# Side-chain swaps in a minibinder against a death-on-curing family toxin

The target is a type II toxin-antitoxin system death-on-curing family toxin from Fodinicurvata.

Target sequence: MSVNSYVWPHPQAVVDRLARFMEDHDEKLVVTSPDDLSAGFERARTYADYDPQATAALLSALVFEGIVTRHALLDGNKRLAWLAAMTFLVMNGIYLDAPEEDAYEAGMSVIRHETTVADLASFIERYSRPLVE

Starting binder sequence: VNLRRLRSAKGFANADADDGGEYSAAYRRSFRRGSAEMVLRYPIDELPDPELRERYRRVLARLRELLAAER

Predicted structure:
Amino acid sequence: MSVNSYVWPHPQAVVDRLARFMEDHDEKLVVTSPDDLSAGFERARTYADYDPQATAALLSALVFEGIVTRHALLDGNKRLAWLAAMTFLVMNGIYLDAPEEDAYEAGMSVIRHETTVADLASFIERYSRPLVE
Amino acid sequence: VNLRRLRSAKGFANADADDGGEYSAAYRRSFRRGSAEMVLRYPIDELPDPELRERYRRVLARLRELLAAER
């Protein structure tokens, strides 16, 4: 398999960062399904094993969709999904430079089943900037 | 009633709750930027590969510069 060398964030590191953010705003992150949490993070990684041509934009969109659809948290699933997708992009040298309201709506559209993960990937591709050369 | 179907309905309602609460308002106004700032706190020192740690140090330094310029 021609393997791209994408780097994958450790799920617990991402969850801990969100938990800290929520705690700072008087909210508690509660995992209601650890198995669904693991499965949500694995969706994109499993896809990358089967498709060596997958772009970072597609993989980050699959990270988002995998997490938000599994609903492993009591609250904060959207925030976790986006934080994980952004972490993946940045670890692979990519910054999503999109207008705030457009980024929020792109994620919400997928959640509401108004757009697809492919549409989200296109949005991410459009607004991605390299952090390094 | 199918428990999996009920869980899906609760998941959909949970997404709405994330969207509508006052405790998420600041995050919504800074959705992308807030996520990026949390990424700056990713624990790169826990990565086992020295080359990977150095690469991410450079990546995070550049991200910090971009976020500062947006202010």

All structures and changes in binding described here are computational predictions, and none has been measured in the laboratory.

1. Once L66A is made in the binder's fourth helix, the predicted interaction with the target is about the same as for the starting design, which remains the incumbent, the design to beat. Alanine still touches target Y95, as leucine does, so the longer side chain appears to add little here.

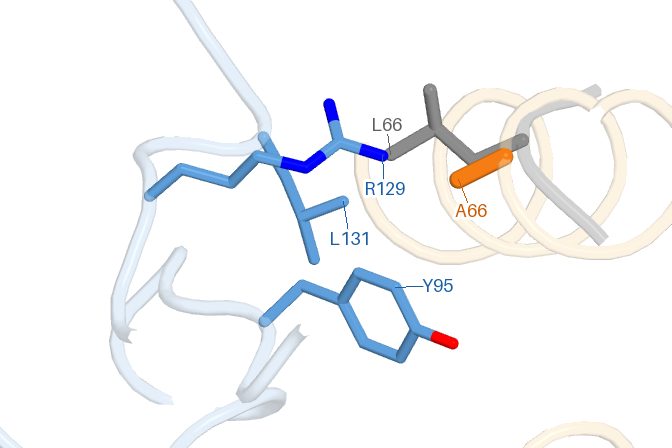
The L66A swap beside target Y95, R129 and L131, with the old side chain in gray, the new one in orange and target residues in blue. Dashes in these pictures mark polar contacts in a single prediction; the text counts only contacts that most of the models share.

2. Following F31Y and P43A, the modelled complex shows impaired binding. In the incumbent, F31 in the third helix lies against target W82, A103 and Y104, and P43 in the following loop meets target A13. The mutant cannot be placed reliably on the target. Burying a hydroxyl or loosening the loop could each be costly, but their effects cannot be separated.

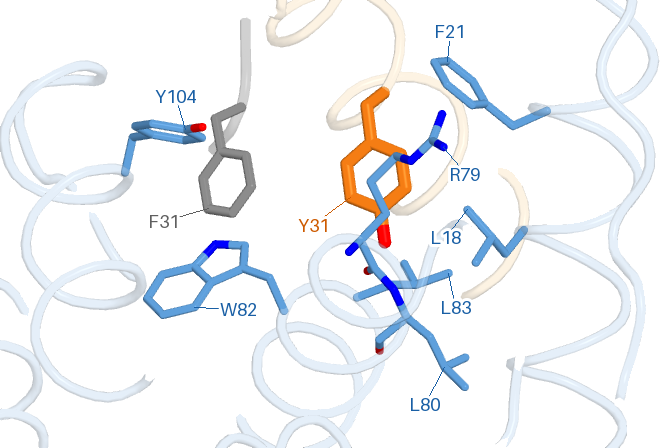
F31Y, with the mutant laid onto the incumbent's pose, among target residues including F21, R79, W82 and Y104.

3. The complex formed by the target and the binder bearing L67H is predicted to be looser than with the incumbent. L67, near the end of the fourth helix, rests against the ring of target Y95. The mutant's position is uncertain, but a polar imidazole plausibly makes a poor substitute for this hydrophobic side chain.

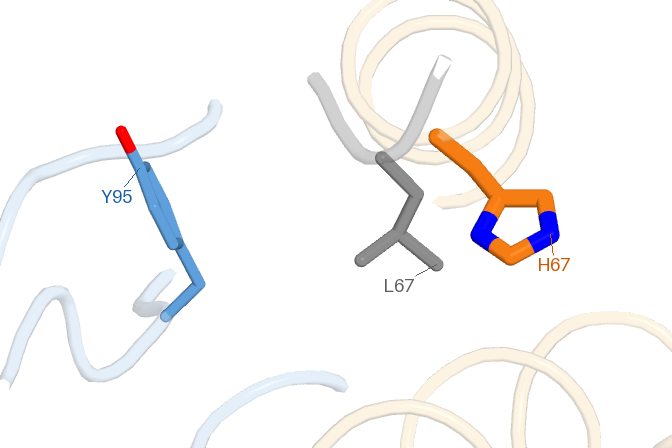
L67H beside target Y95.

4. The computed affinity conferred by D18E and L66Q roughly equals that of the incumbent, and neither swap is kept. D18, in the binder's second helix, sits near the like charge of target D75, whereas glutamate makes no lasting target contact. Glutamine at 66 still meets target Y95. Neither easing the repulsion nor a new salt bridge from binder R28 to target E101 yields a net gain.

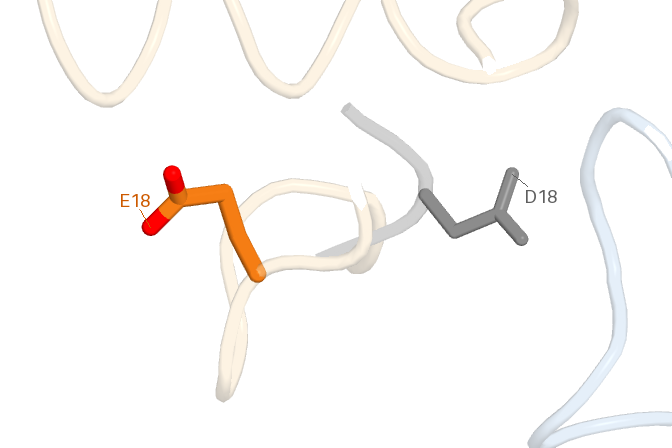
D18E, with the old binder laid onto the new pose and no target residue near enough to draw.

5. Upon swapping in M38F and R62E, the complex is expected to form less readily. M38, in the third helix, fits among target L18, F21 and L83, while R62, in the fourth, touches target L131 near the like charge of target R129. The mutant has no dependable placement. A rigid ring may fit less well than flexible methionine, though the charge reversal, attractive in principle, could also contribute.

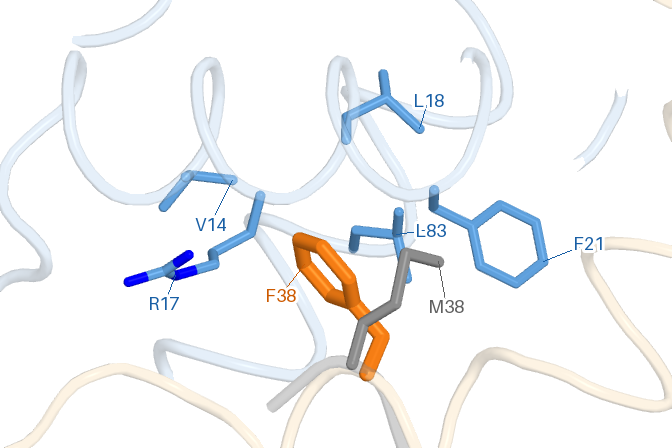
M38F among target V14, R17, L18, F21 and L83.

6. Once L67A is made, the predicted interaction is undermined. The fate of leucine's contact with target Y95 is unclear, because the mutant settles into no definite position. Since histidine also fares worse, hydrophobic bulk seems useful at 67, whether against the target or in supporting the binder's own fold.

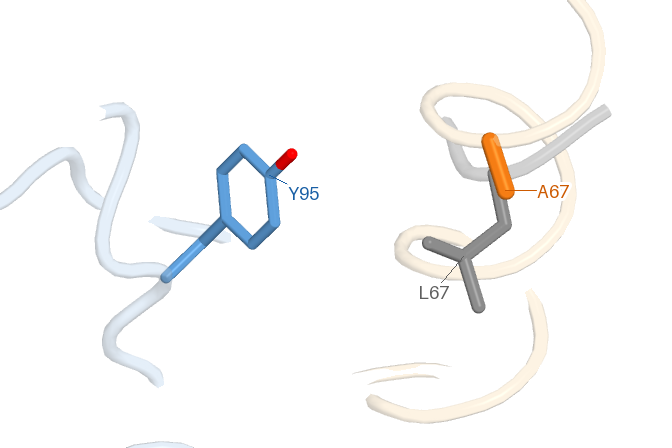
L67A beside target Y95.

7. Following V39W and L66M, the modelled complex shows severely impaired binding and no trustworthy arrangement. In the incumbent, V39 in the third helix nestles against target M86, T87 and V90, and L66 touches target Y95. Position 66 has tolerated other residues, so crowding by the much larger tryptophan is a plausible cause, although that swap is not tested alone.

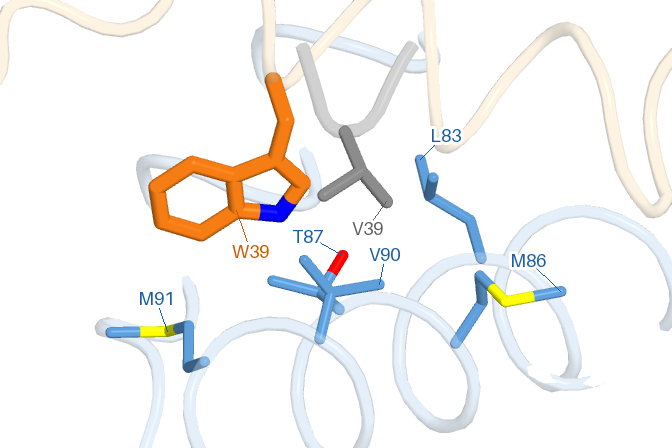
V39W, with the mutant laid onto the incumbent's pose, among target L83, M86, T87, V90 and M91.

8. The complex formed with the binder bearing Y56F is predicted to be tighter, and this mutant becomes the incumbent. The tyrosine, in the fourth helix, contacts target V7 and M91 and hydrogen-bonds to the latter's backbone. Phenylalanine gives up that bond and lies against target V90 and M91, suggesting that this hydrophobic patch prefers a wholly nonpolar ring. Elsewhere, binder S35 gains contact with target L83, while binder V59 and L67 part from target V132 and Y95, respectively.

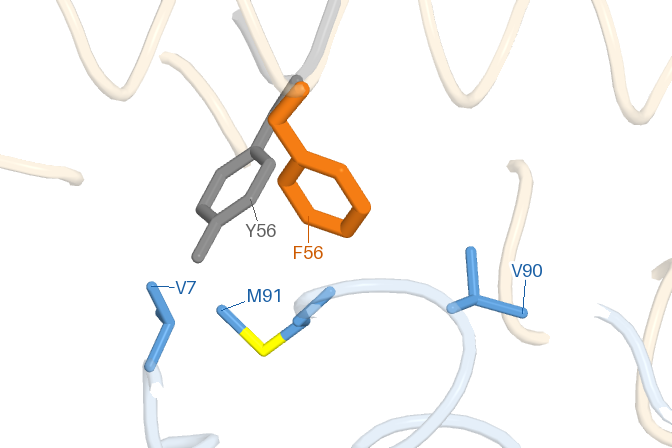
Y56F beside target V7, V90 and M91.

9. The computed affinity conferred by Y42F trails that of the incumbent. This loop tyrosine touches target P9, A13, T87 and M91 and hydrogen-bonds to the backbone of target H10. Without the hydroxyl the binder shifts, and the ring lies against target A13, V14, R17 and T87. Unlike the hydroxyl at 56, this one appears to hold its ring in a favorable position.

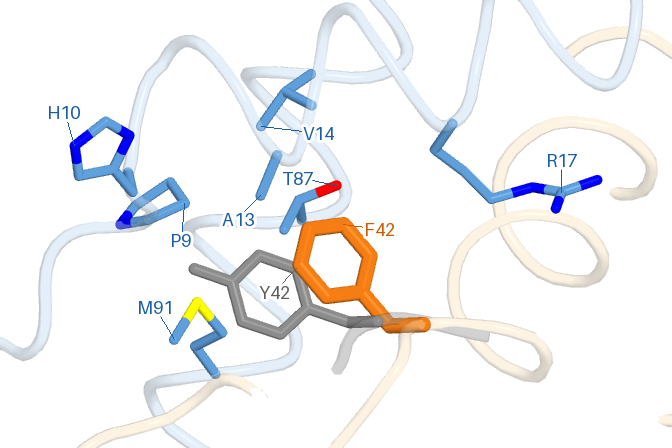
Y42F among target P9, H10, A13, V14, R17, T87 and M91.

10. Upon swapping in F31K and Y42F, the complex is expected to form far less readily, and its geometry is uncertain. The loss exceeds that from Y42F alone, implicating the lysine as well. A flexible, charged chain presumably cannot replace the ring that lies against target W82, A103 and Y104, even with the acidic target E100 nearby.

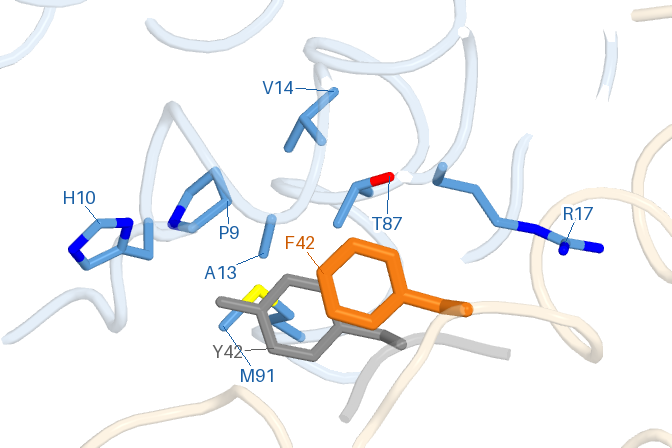
Y42F in the mutant also carrying F31K, among target residues including P9, H10, A13 and T87.

11. Once R32H is made in the third helix, the predicted interaction is strengthened, and the swap joins Y56F in the incumbent. Arginine forms a salt bridge with target E100 and hydrogen-bonds to target Y95 and the backbone of A98. Histidine instead bonds to target W82 and the backbone of L96, fitting against M86, L96, E100 and A103. The binder shifts, bringing its F31 against target R79 and M108. A compact polar ring seems to suit this partly hydrophobic site well enough to outweigh the lost salt bridge.

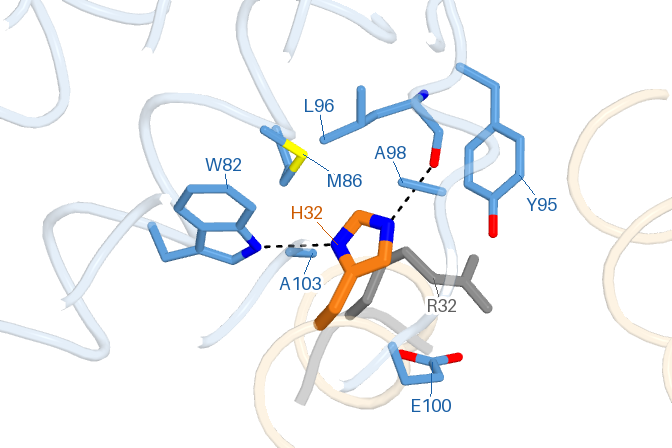
R32H among target W82, M86, Y95, L96, A98, E100 and A103.

12. Following S35A, the modelled complex shows essentially unchanged binding, and the incumbent stands. The binder moves, but either residue at this third-helix position touches target L83, so the serine hydroxyl appears dispensable.

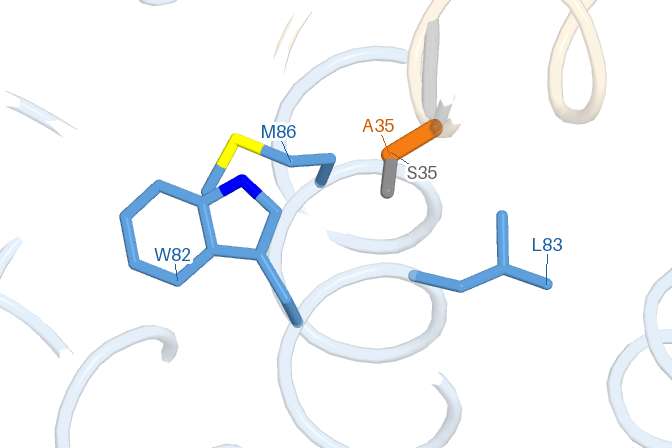
S35A beside target W82, L83 and M86.

13. The complex formed with the binder bearing H32K is predicted to be looser than with the incumbent. Lysine hydrogen-bonds to target Y95 and the backbones of L96 and A98, but loses histidine's bond to target W82 and contact with M86. Binder F31 also leaves target M108. The resemblance to arginine suggests that long, positively charged chains suit this site less well than the imidazole.

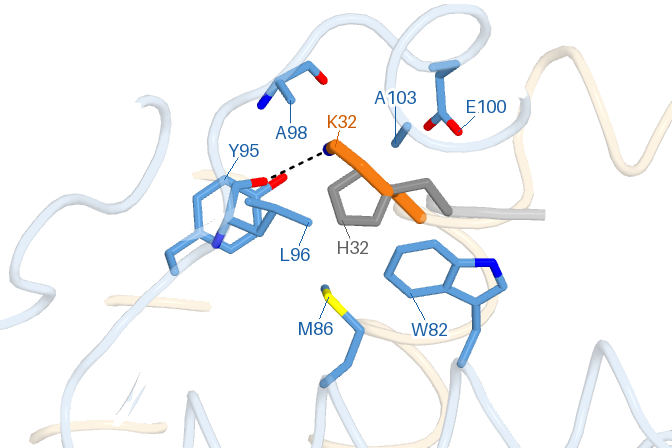
H32K among target W82, M86, Y95, L96, A98, E100 and A103.

14. The computed affinity conferred by L63I falls below that of the incumbent. Leucine, in the fourth helix, spans target V90 and Y95, whereas isoleucine reaches only Y95. Branching nearer the backbone probably spoils the fit. The binder shifts, and new contacts from its R55 to target M91, N92 and G93 do not compensate.

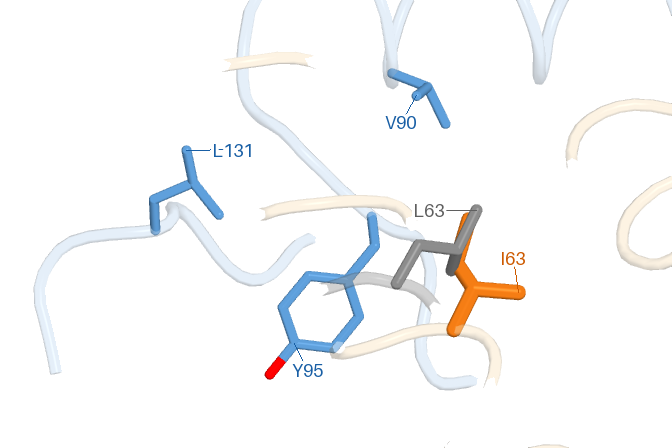
L63I beside target V90, Y95 and L131.

15. Upon swapping in F31W, the complex is expected to form about as readily, so phenylalanine stays. Tryptophan keeps the contacts with target W82, Y104 and M108 and trades K78 and R79 for A103. The site apparently accommodates a larger aromatic ring without rewarding it.

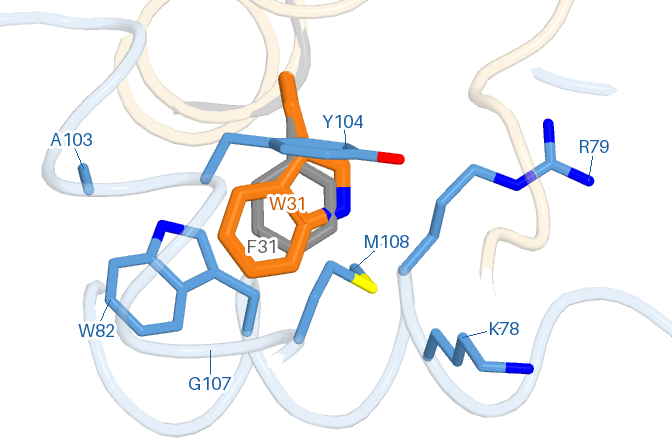
F31W among target residues including K78, R79, W82, A103, Y104 and M108.

16. Once R28A is made in the third helix, the predicted interaction is preserved, and the incumbent is unchanged. Alanine retains arginine's contact with target Y104 and also touches target E101, suggesting that neither length nor positive charge is needed here.

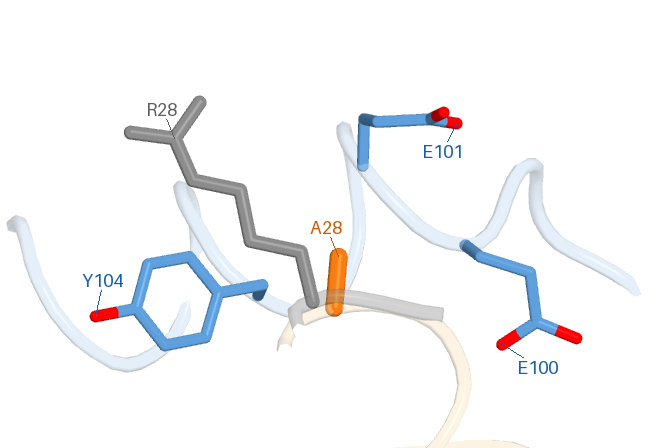
R28A beside target E100, E101 and Y104.

17. Following D16N and F31W, the modelled complex shows much the same binding, and neither swap is kept. D16, in the second helix, lies against target K78 and hydrogen-bonds to its backbone, whereas asparagine only grazes it. Tryptophan again meets target W82, Y104 and M108. As F31W alone is neutral, the aspartate's bond seems to contribute little.

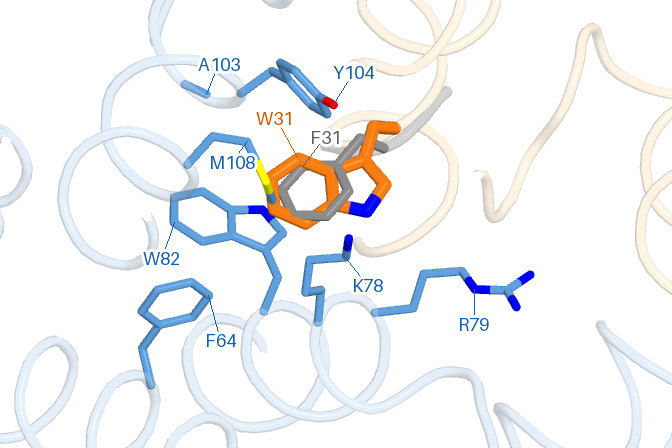
F31W in the mutant also carrying D16N, among target residues including K78, W82, Y104 and M108.

18. The complex formed with the binder bearing V39T is predicted to be about as tight as with the incumbent, which keeps its valine. As the binder shifts, threonine retains contact with target T87 and V90, loses M86 and hydrogen-bonds to T87. Its similarity to valine in size and shape probably explains the tolerance.

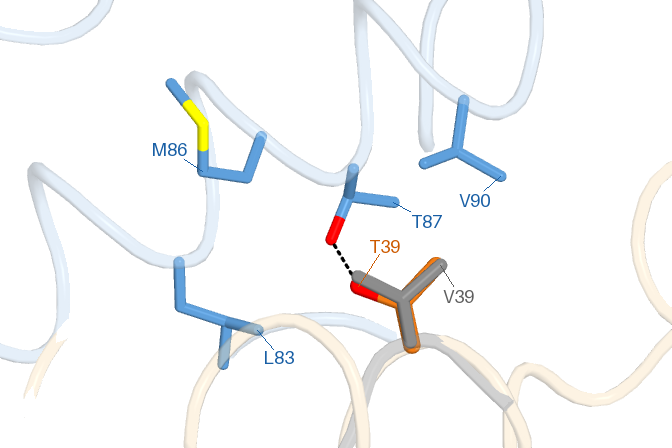
V39T among target L83, M86, T87 and V90.

19. The computed affinity conferred by L47V and V59A exceeds that of the incumbent, and both swaps are kept. In the binder's loop, L47 only brushes target H10 and M91, whereas valine settles against target V7. In the fourth helix, V59 touches target V90, G93, L131 and V132, whereas alanine retains only L131. Binder S30 also gains contact with target F21. The smaller side chains may let the binder seat better, but neither swap can be credited alone.

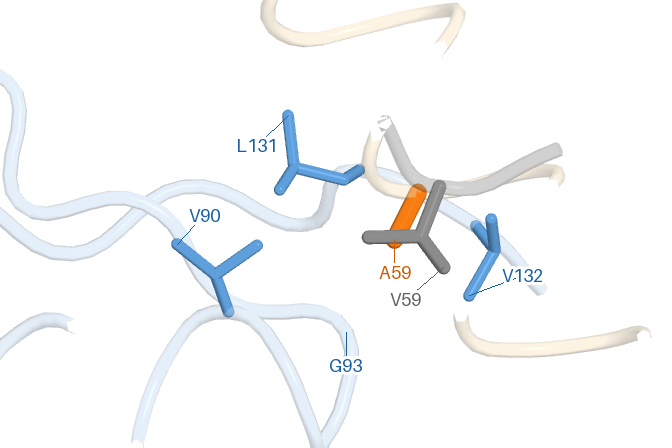
V59A beside target V90, G93, L131 and V132.

The best design overall carries R32H, L47V, Y56F and V59A, and is predicted to bind far better than the starting design, with a confidently modelled interface.

Final binder sequence: VNLRRLRSAKGFANADADDGGEYSAAYRRSFHRGSAEMVLRYPIDEVPDPELRERFRRALARLRELLAAER

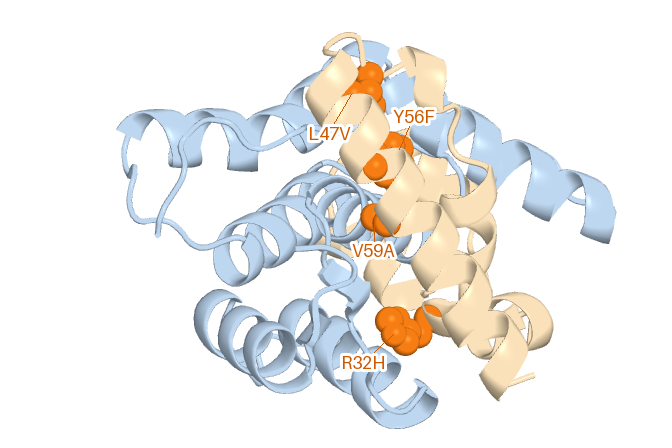
The whole final complex, with the target in pale blue, the binder in pale orange and the side chains that differ from the start as orange spheres.

For this target, the predictions favor a largely hydrophobic interface, carried by the binder's third and fourth helices and the loop between them, with well-placed hydrogen bonds. They favor phenylalanine or tryptophan at binder position 31, against target W82 and Y104; histidine at 32, bonded to target W82 and the L96 backbone; and tyrosine at 42, bonded to the target H10 backbone. Along the target surface around V90, M91 and Y95, they favor valine or threonine at 39, phenylalanine at 56 and leucine at 63. Leucine is also preferred at 67, although it makes no target contact in the final model. Valine at 47 and alanine at 59 are supported only as a pair, and keeping methionine at 38 rests on its contacts and a double swap. Binder positions 16, 18, 28, 35 and 66 appear more permissive.

The predictions disfavor long cationic side chains at 32, loss of the hydroxyl at 42, isoleucine at 63, and alanine or histidine at 67. Combined swaps also argue against lysine at 31 and, less certainly, against tyrosine there or bulky rings at 38 and 39.